# Design review: a nanobody against ribosomal protein L35Ae

The starting design is a 112-residue nanobody that sits across several strands and neighbouring loops of ribosomal protein L35Ae from Ascomycota.

Target sequence: MGSEKAGSGHRLYVKGRHLCHQRGKRTSNPNTSLIKIEGVDDPTAASFYFGKKVAFVYRGKKEIRGTKIRVIWGKVTRSHGNSGVVRAQFRHNLPAKSFGAMVRIMLYPSSI

Starting binder: EVQLVESGGGLVQAGGSLRLSCVASGITLRNNQNAWYRQPPGNERDWVATIRDGNTMYADSVKGRFTVSRDNAKNTLYLQMNSLEPEDTATYYCWDVDHDIWGQGTLVTVSS

This is the structural model for those sequences.
């Protein structure tokens, strides 16, 4: 299901924001993005999300498979710093124009 | 001690201008990703602008009105804010992405 729903008390995901890319000489992992997860303000709280899938959902110009909605999938890997920011490795680099954009961190991969 | 200190905030009339400064100590801003975020009263932090390697990026809401820059000799990040609107009212924070260091913020109030 590609649409967000106000639910009966279970959210399928939590919101996050794509803050920036992480790049540096100490890592060969150029597809790393920094994510601020809603309500997460320290590394301990951030650790709950390690391994969770992250979706960047955007609208493409060309219709593919009956829709213009596109998703770039990633995974939360570790904390970044001490303010609760996390690193996420995406299958494709998120565009710089997506800084500040919403991402979705999946809580439950089941179809509940 | 590593810190970022914002200044230049204040009360300004709609249509006016302000220039925010963020002075770094204990780290060098040169070659880092630096960003401005803002937190409107009662809301979450929103991305404003990012500078990396001389490239600048802006949120759509501030494009054409705000300019981010960095003076490496003074180790200072700037935000020039023109054509201010009441919705620009917020506490503005600077962020050194690579070290995950945030300033304490400077309040900007735009009166109508």
């Amino acid at each position: 299901m590609g649409s967000e729903k106000a639910g009966s008390g279970h959210r399928l995901y939590v919101k996050g924001r794509h803050l920036c890319h992480q790049r540096g000489k100490r890592t060969s992992n150029p597809n790393t993005s920094l994510i601020k997860i809603e309500g997460v303000d320290d590394p301990t709280a951030a650790s709950f999300y390690f391994g969770k899938k992250v979706a960047f959902v955007y609208r493409g110009k060309k219709e593919i498979r009956g829709t213009k909605i596109r998703v770039i999938w990633g995974k939360v890997t570790r904390s970044h710093g001490n303010s609760g920011v996390v690193r996420a490795q995406f299958r494709h680099n998120l565009p710089a124009k997506s800084f500040g954009a919403m991402v979705r961190i999946m809580l439950y991969p089941s179809s509940i | 001690e590593v810190q970022l200190v914002e200044s230049g905030g204040g009360l300004v009339q709609a249509g006016g201008s302000l220039r925010l400064s963020c002075v770094a100590s204990g780290i060098t801003l040169r070659n880092n990703q630096n960003a401005w975020y803002r937190q409107p009263p009662g809301n979450e932090r929103d991305w404003v602008a990012t500078i990396r390697d001389g490239n600048t990026m802006y949120a759509d809401s501030v494009k054409g009105r705000f300019t981010v820059s960095r003076d490496n000799a003074k180790n200072t990040l700037y935000l020039q804010m023109n054509s201010l609107e009441p919705e620009d009212t917020a506490t503005y924070y600077c962020w050194d992405v690579d070290h995950d260091i945030w300033g304490q913020g400077t309040l900007v109030t735009v009166s109508s």

Numbering runs sequentially along each chain, without an antibody scheme. The binder's Tyr37 and Trp95 rest on target Leu19, while its Trp47, Thr50 and Met57 gather around target Phe99. In CDR1, Gln33 hydrogen-bonds to the backbone of target His21. In CDR2, Arg52 lies against target Arg23, another positive charge. CDR3 holds the target loop from His80 to Ser83 through Val97 and Asp100.

All structures and outcomes here are computed predictions, unverified by experiment. Each step makes changes to the incumbent, the best binder so far, and is judged against it.

## 1. R52Q and V97I

Our calculations indicate that R52Q with V97I disfavors complex formation. Gln52 removes the positive charge beside target Arg23, and Ile97 adds bulk where valine meets target Cys20. Both look chemically reasonable, and the variant has no reliable pose to explain the loss.

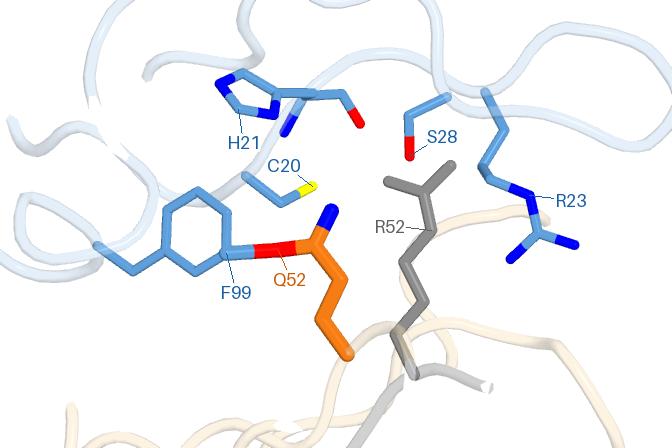
R52Q near target His21, Arg23 and Phe99, with the old side chain gray, the new one orange and target residues blue. In every panel, a dashed line is a polar contact in that particular model; the text goes by what most predictions agree on, which may be fewer bonds.

## 2. V97D, D98T and D100E

The predicted outcome of V97D, D98T and D100E is a large loss of binding. The variant cannot be placed with confidence. Asp97 may put a charge into the nonpolar contact with target Cys20, and the longer Glu100 may miss the hydrogen bonds to target Asn82 and Ser83.

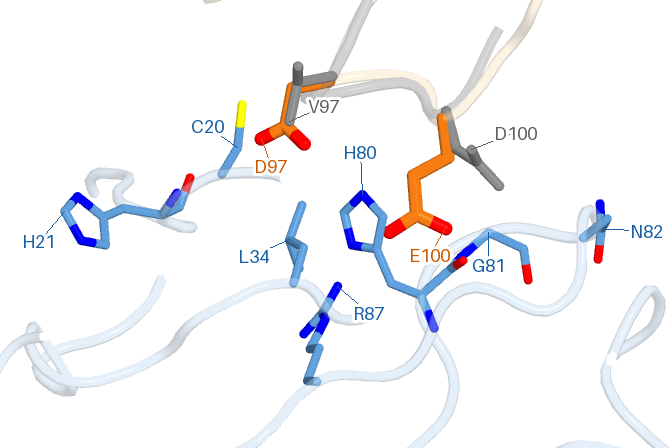
D100E and V97D, overlaid on the incumbent's pose, with target Cys20, His80 and Asn82.

## 3. M57Q and V97Q

Under M57Q and V97Q, modelled affinity drops sharply. In the incumbent, Met57 covers target Ala96 and Phe99, and Val97 meets target Cys20. Polar amides probably suit these surfaces poorly, though no dependable pose confirms it.

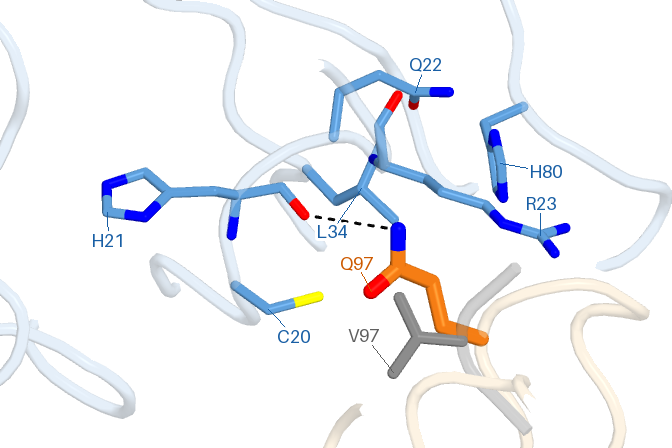
V97Q with target Cys20, Leu34 and His80.

## 4. T50V and D98K

The short version for T50V and D98K: much worse predicted binding. Val50 removes a hydroxyl beside target Phe99, and Lys98 reverses the charge of a residue that only grazes target His80. The pose is uncertain, but a positive charge may be unwelcome on this largely basic site.

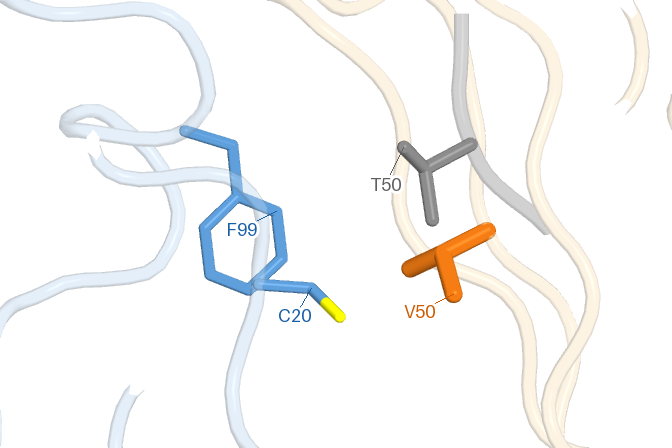
T50V beside target Cys20 and Phe99.

## 5. Q33G, R52Q and V97I

Our calculations indicate that Q33G, R52Q and V97I together strongly favor complex formation, and all three enter the incumbent. Gly33 gives up the hydrogen bond to the backbone of target His21. Gln52 takes it over and also settles against target Cys20 and Phe99. Ile97 keeps valine's contacts and extends to target Leu19 and Leu34. Elsewhere, binder Asp98 gains a backbone hydrogen bond to target His80, while binder Tyr37 leaves target Leu19.

Only Q33G separates this variant from step 1, so glycine is decisive in this background. A plausible reading is that two glutamines compete for one spot, and removing Gln33 lets Gln52 in.

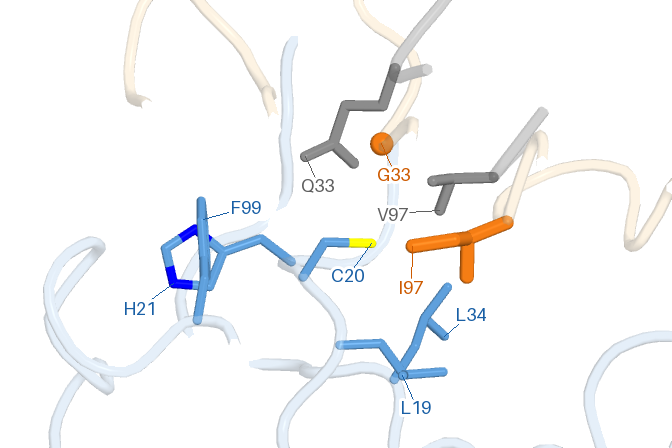
V97I and Q33G with target Leu19, Cys20, His21 and Leu34.

## 6. R30S, N32D and Q52Y

The expected outcome of R30S, N32D and Q52Y is a large loss of binding, with no clear placement on the target. Binder Arg30 and Asn32 make little contact in the incumbent. Suspicion therefore falls on Tyr52, whose ring is unlikely to reproduce glutamine's bond to target His21.

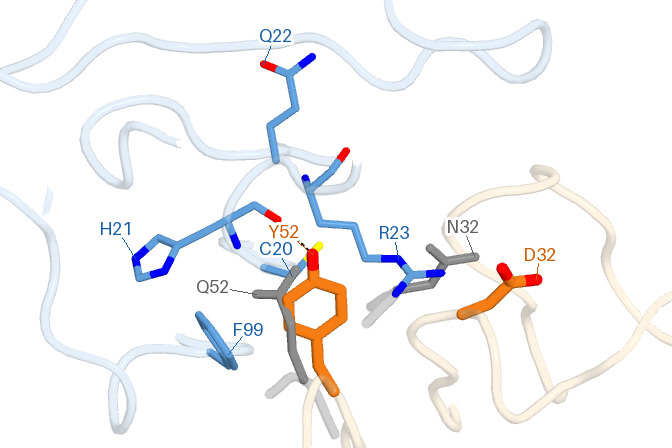
Q52Y and N32D with target His21, Arg23 and Phe99.

## 7. T50N and D100E

Under T50N and D100E, computed affinity falls steeply. Asn50 brings an amide to the ring of target Phe99, and Glu100 lengthens the side chain that engages target Asn82 and Ser83. Either could be responsible, and the model offers no trustworthy pose.

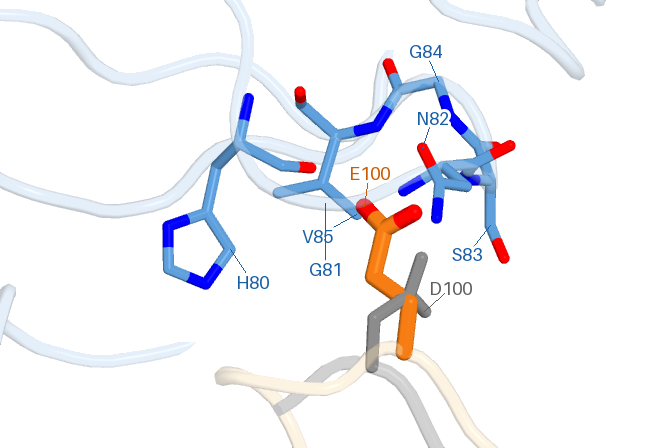
D100E, overlaid on the incumbent's pose, with target Gly81, Asn82 and Ser83.

## 8. N31Q, N32L and N55W

The short version for N31Q, N32L and N55W: binding is predicted to be far weaker. The incumbent's Asn31 touches target Arg23, and its Asn55 touches target Ala96. Tryptophan may be too large there, but without a settled pose the cause stays open.

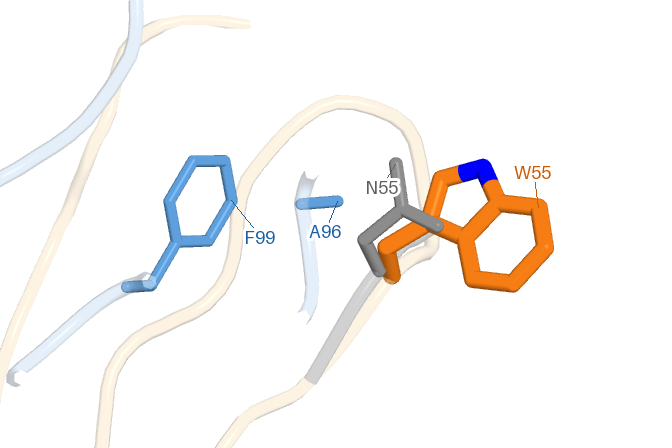
N55W, overlaid on the incumbent's pose, with target Ala96 and Phe99.

## 9. T50I and M57G

Our calculations indicate that T50I with M57G favors complex formation, and both changes carry forward. Where threonine meets only target Phe99, Ile50 spans target Leu19 and Phe99. Gly57 surrenders most of methionine's contact, and binder Asn55 now reaches target Phe99 as binder Trp47 leaves it. Binder Trp102 also gains a hydrogen bond to target Ser83. The wider hydrophobic contact at position 50 may explain the gain, though neither change is tested alone.

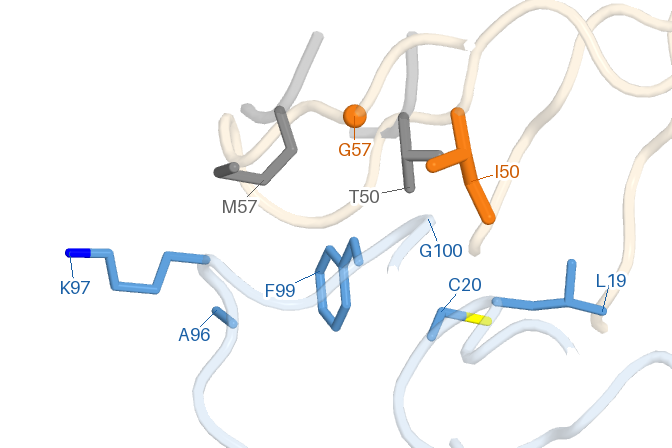
T50I and M57G with target Leu19, Lys97 and Phe99.

## 10. G57I and D100Q

The predicted outcome of G57I and D100Q is a large loss of binding. No convincing pose emerges. A branched Ile57 may crowd target Phe99, while Gln100, longer than aspartate and uncharged, may fit the target's Gly81 to Ser83 stretch poorly.

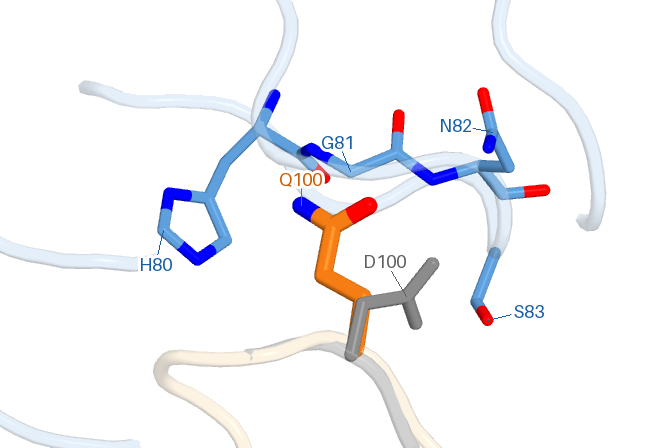
D100Q, overlaid on the incumbent's pose, with target His80 to Ser83.

## 11. G33N and I50V

Under G33N and I50V, modelled affinity moves far downward. Asn33 bonds to the backbone of target His21, and binder Asp60 gains a salt bridge with target Arg17. However, Val50 trades target Phe99 for Cys20, binder Trp95 leaves target Leu19, and binder Ile97 leaves both target Leu19 and Cys20. The new polar contacts apparently cannot pay for the lost hydrophobic packing.

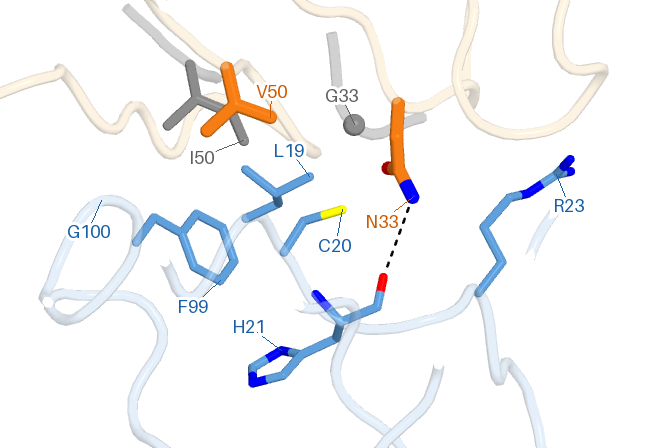
I50V and G33N with target Leu19, Cys20, His21 and Phe99.

## 12. G33Q, I50W and D98S

The short version for G33Q, I50W and D98S: binding is expected to be much poorer. Gln33 recreates the glutamine pair of step 1, and Trp50 puts a large ring where isoleucine fits between target Leu19 and Phe99. Crowding is a reasonable guess, although the variant's placement is unresolved.

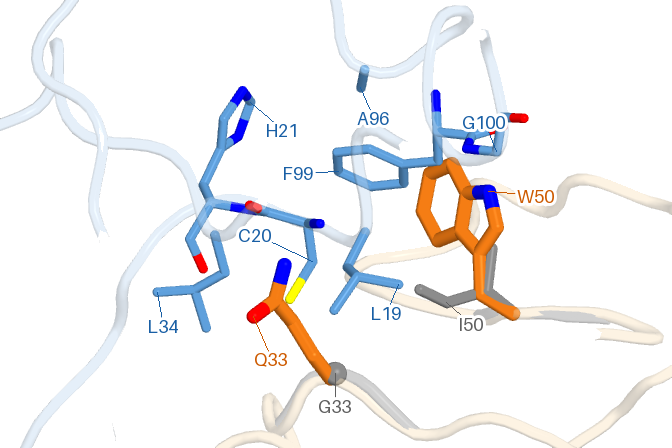
I50W and G33Q, overlaid on the incumbent's pose, with target Leu19, Cys20 and Phe99.

## 13. N31S, I50L and D100E

Our calculations indicate that N31S, I50L and D100E strongly disfavor complex formation, leaving no reliable pose. Leu50 stays hydrophobic but branches differently, which may spoil the fit against target Leu19 and Phe99. D100E is also suspect after steps 2 and 7, though it always comes with other changes.

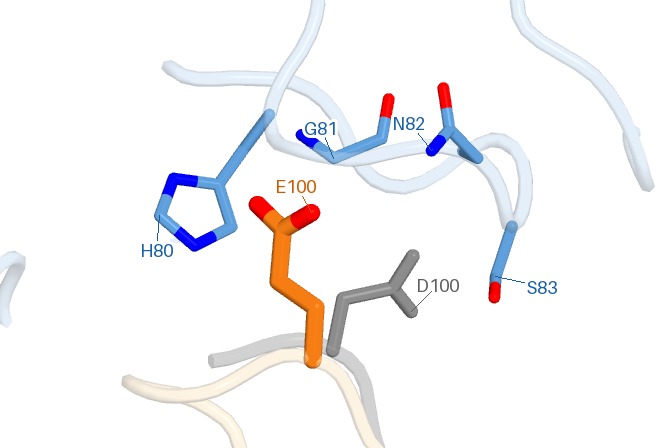
D100E with target Gly81, Asn82 and Ser83.

## 14. D98N and D100N

The computed outcome of D98N and D100N is a large loss of binding. Asn98 keeps its backbone bond to target His80 but exchanges contact with target Arg23 for a bond to the target's His21 backbone. Asn100 still bonds to target Asn82 and Ser83, though no longer to the Asn82 backbone, and binder Trp102 loses target Ser83. Because these changes nearly preserve shape, the result suggests that one or both carboxylates matter.

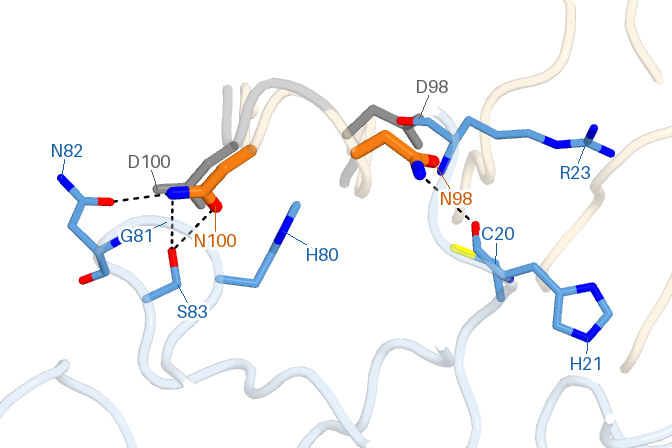
D98N and D100N with target His21, Arg23, Asn82 and Ser83.

## 15. I50T, Q52R and G57M

Under I50T, Q52R and G57M, predicted affinity declines steeply, and the model finds no firm pose. These changes restore the starting CDR2, leaving a sequence that differs from the step 5 design only by Arg52. Gly33 and Ile97 thus seem to need Gln52, perhaps because arginine forfeits the bond to target His21 and repels target Arg23.

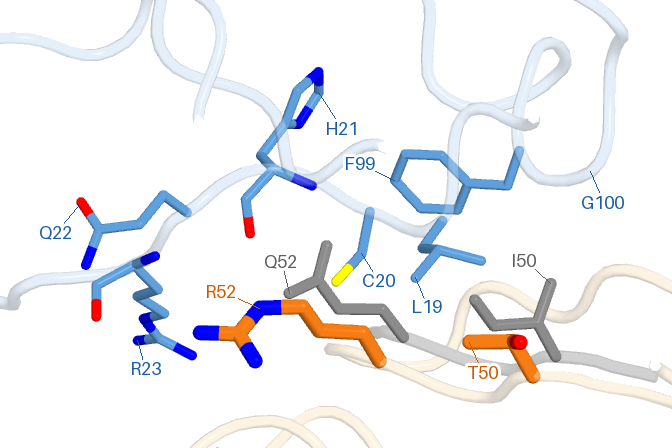
Q52R and I50T with target Leu19, His21, Arg23 and Phe99.

## 16. G33A, I50T and D98S

The short version for G33A, I50T and D98S: worse modelled binding. Ala33 touches target Cys20 while binder Gln52 loses that contact, again suggesting competition for space. Thr50 keeps target Phe99 but lets go of target Leu19. Ser98 retains aspartate's contacts, though not its charge.

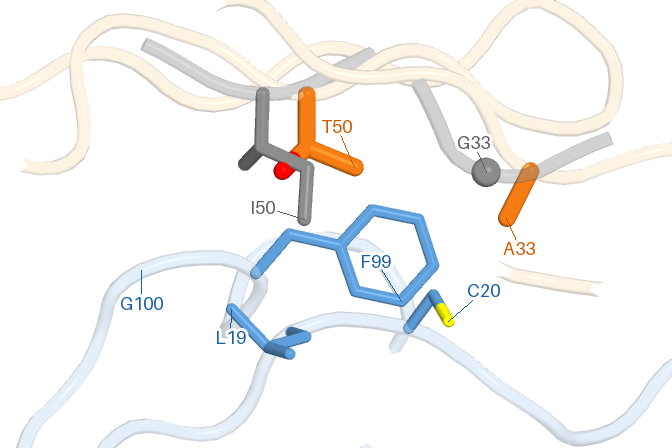
I50T and G33A with target Leu19, Cys20 and Phe99.

## The resulting design

The best design is the incumbent from step 9, carrying Q33G, T50I, R52Q, M57G and V97I. It is predicted to bind far better than the start, with moderate confidence in the modelled interface.

Final binder: EVQLVESGGGLVQAGGSLRLSCVASGITLRNNGNAWYRQPPGNERDWVAIIQDGNTGYADSVKGRFTVSRDNAKNTLYLQMNSLEPEDTATYYCWDIDHDIWGQGTLVTVSS

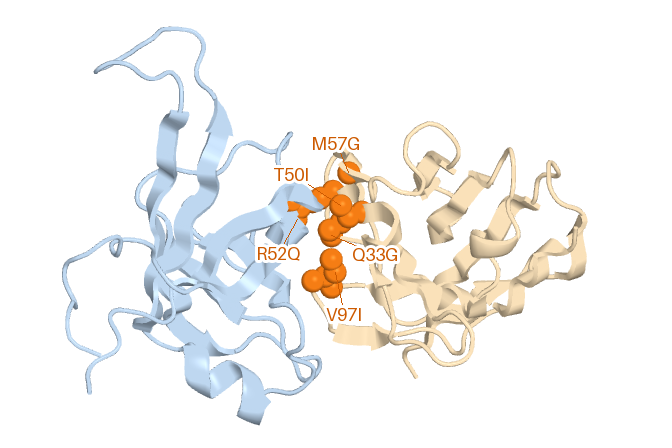
The whole final complex, with the target pale blue, the binder pale orange and side chains that differ from the start as orange spheres.

## What this target wants

The predictions favor close hydrophobic cover of target Leu19, Cys20 and Phe99, supplied by binder Ile50, Trp95 and Ile97. They favor glutamine at binder position 52, bonded to the backbone of target His21, with glycine at 33 apparently making room. Binder Gly57 is supported only in company with Ile50.

Around that core, they favor acidic side chains. Binder Asp53 forms a salt bridge with target Arg23, binder Asp98 lies against the same arginine, and binder Asp100 hydrogen-bonds to target Asn82 and Ser83.

The cautions rest mostly on combined changes. In the binder, the predictions argue against a side chain at 33 alongside Gln52, arginine or tyrosine at 52, polar residues at 97, and replacing Ile50, Asp98 or Asp100, even with close chemical relatives.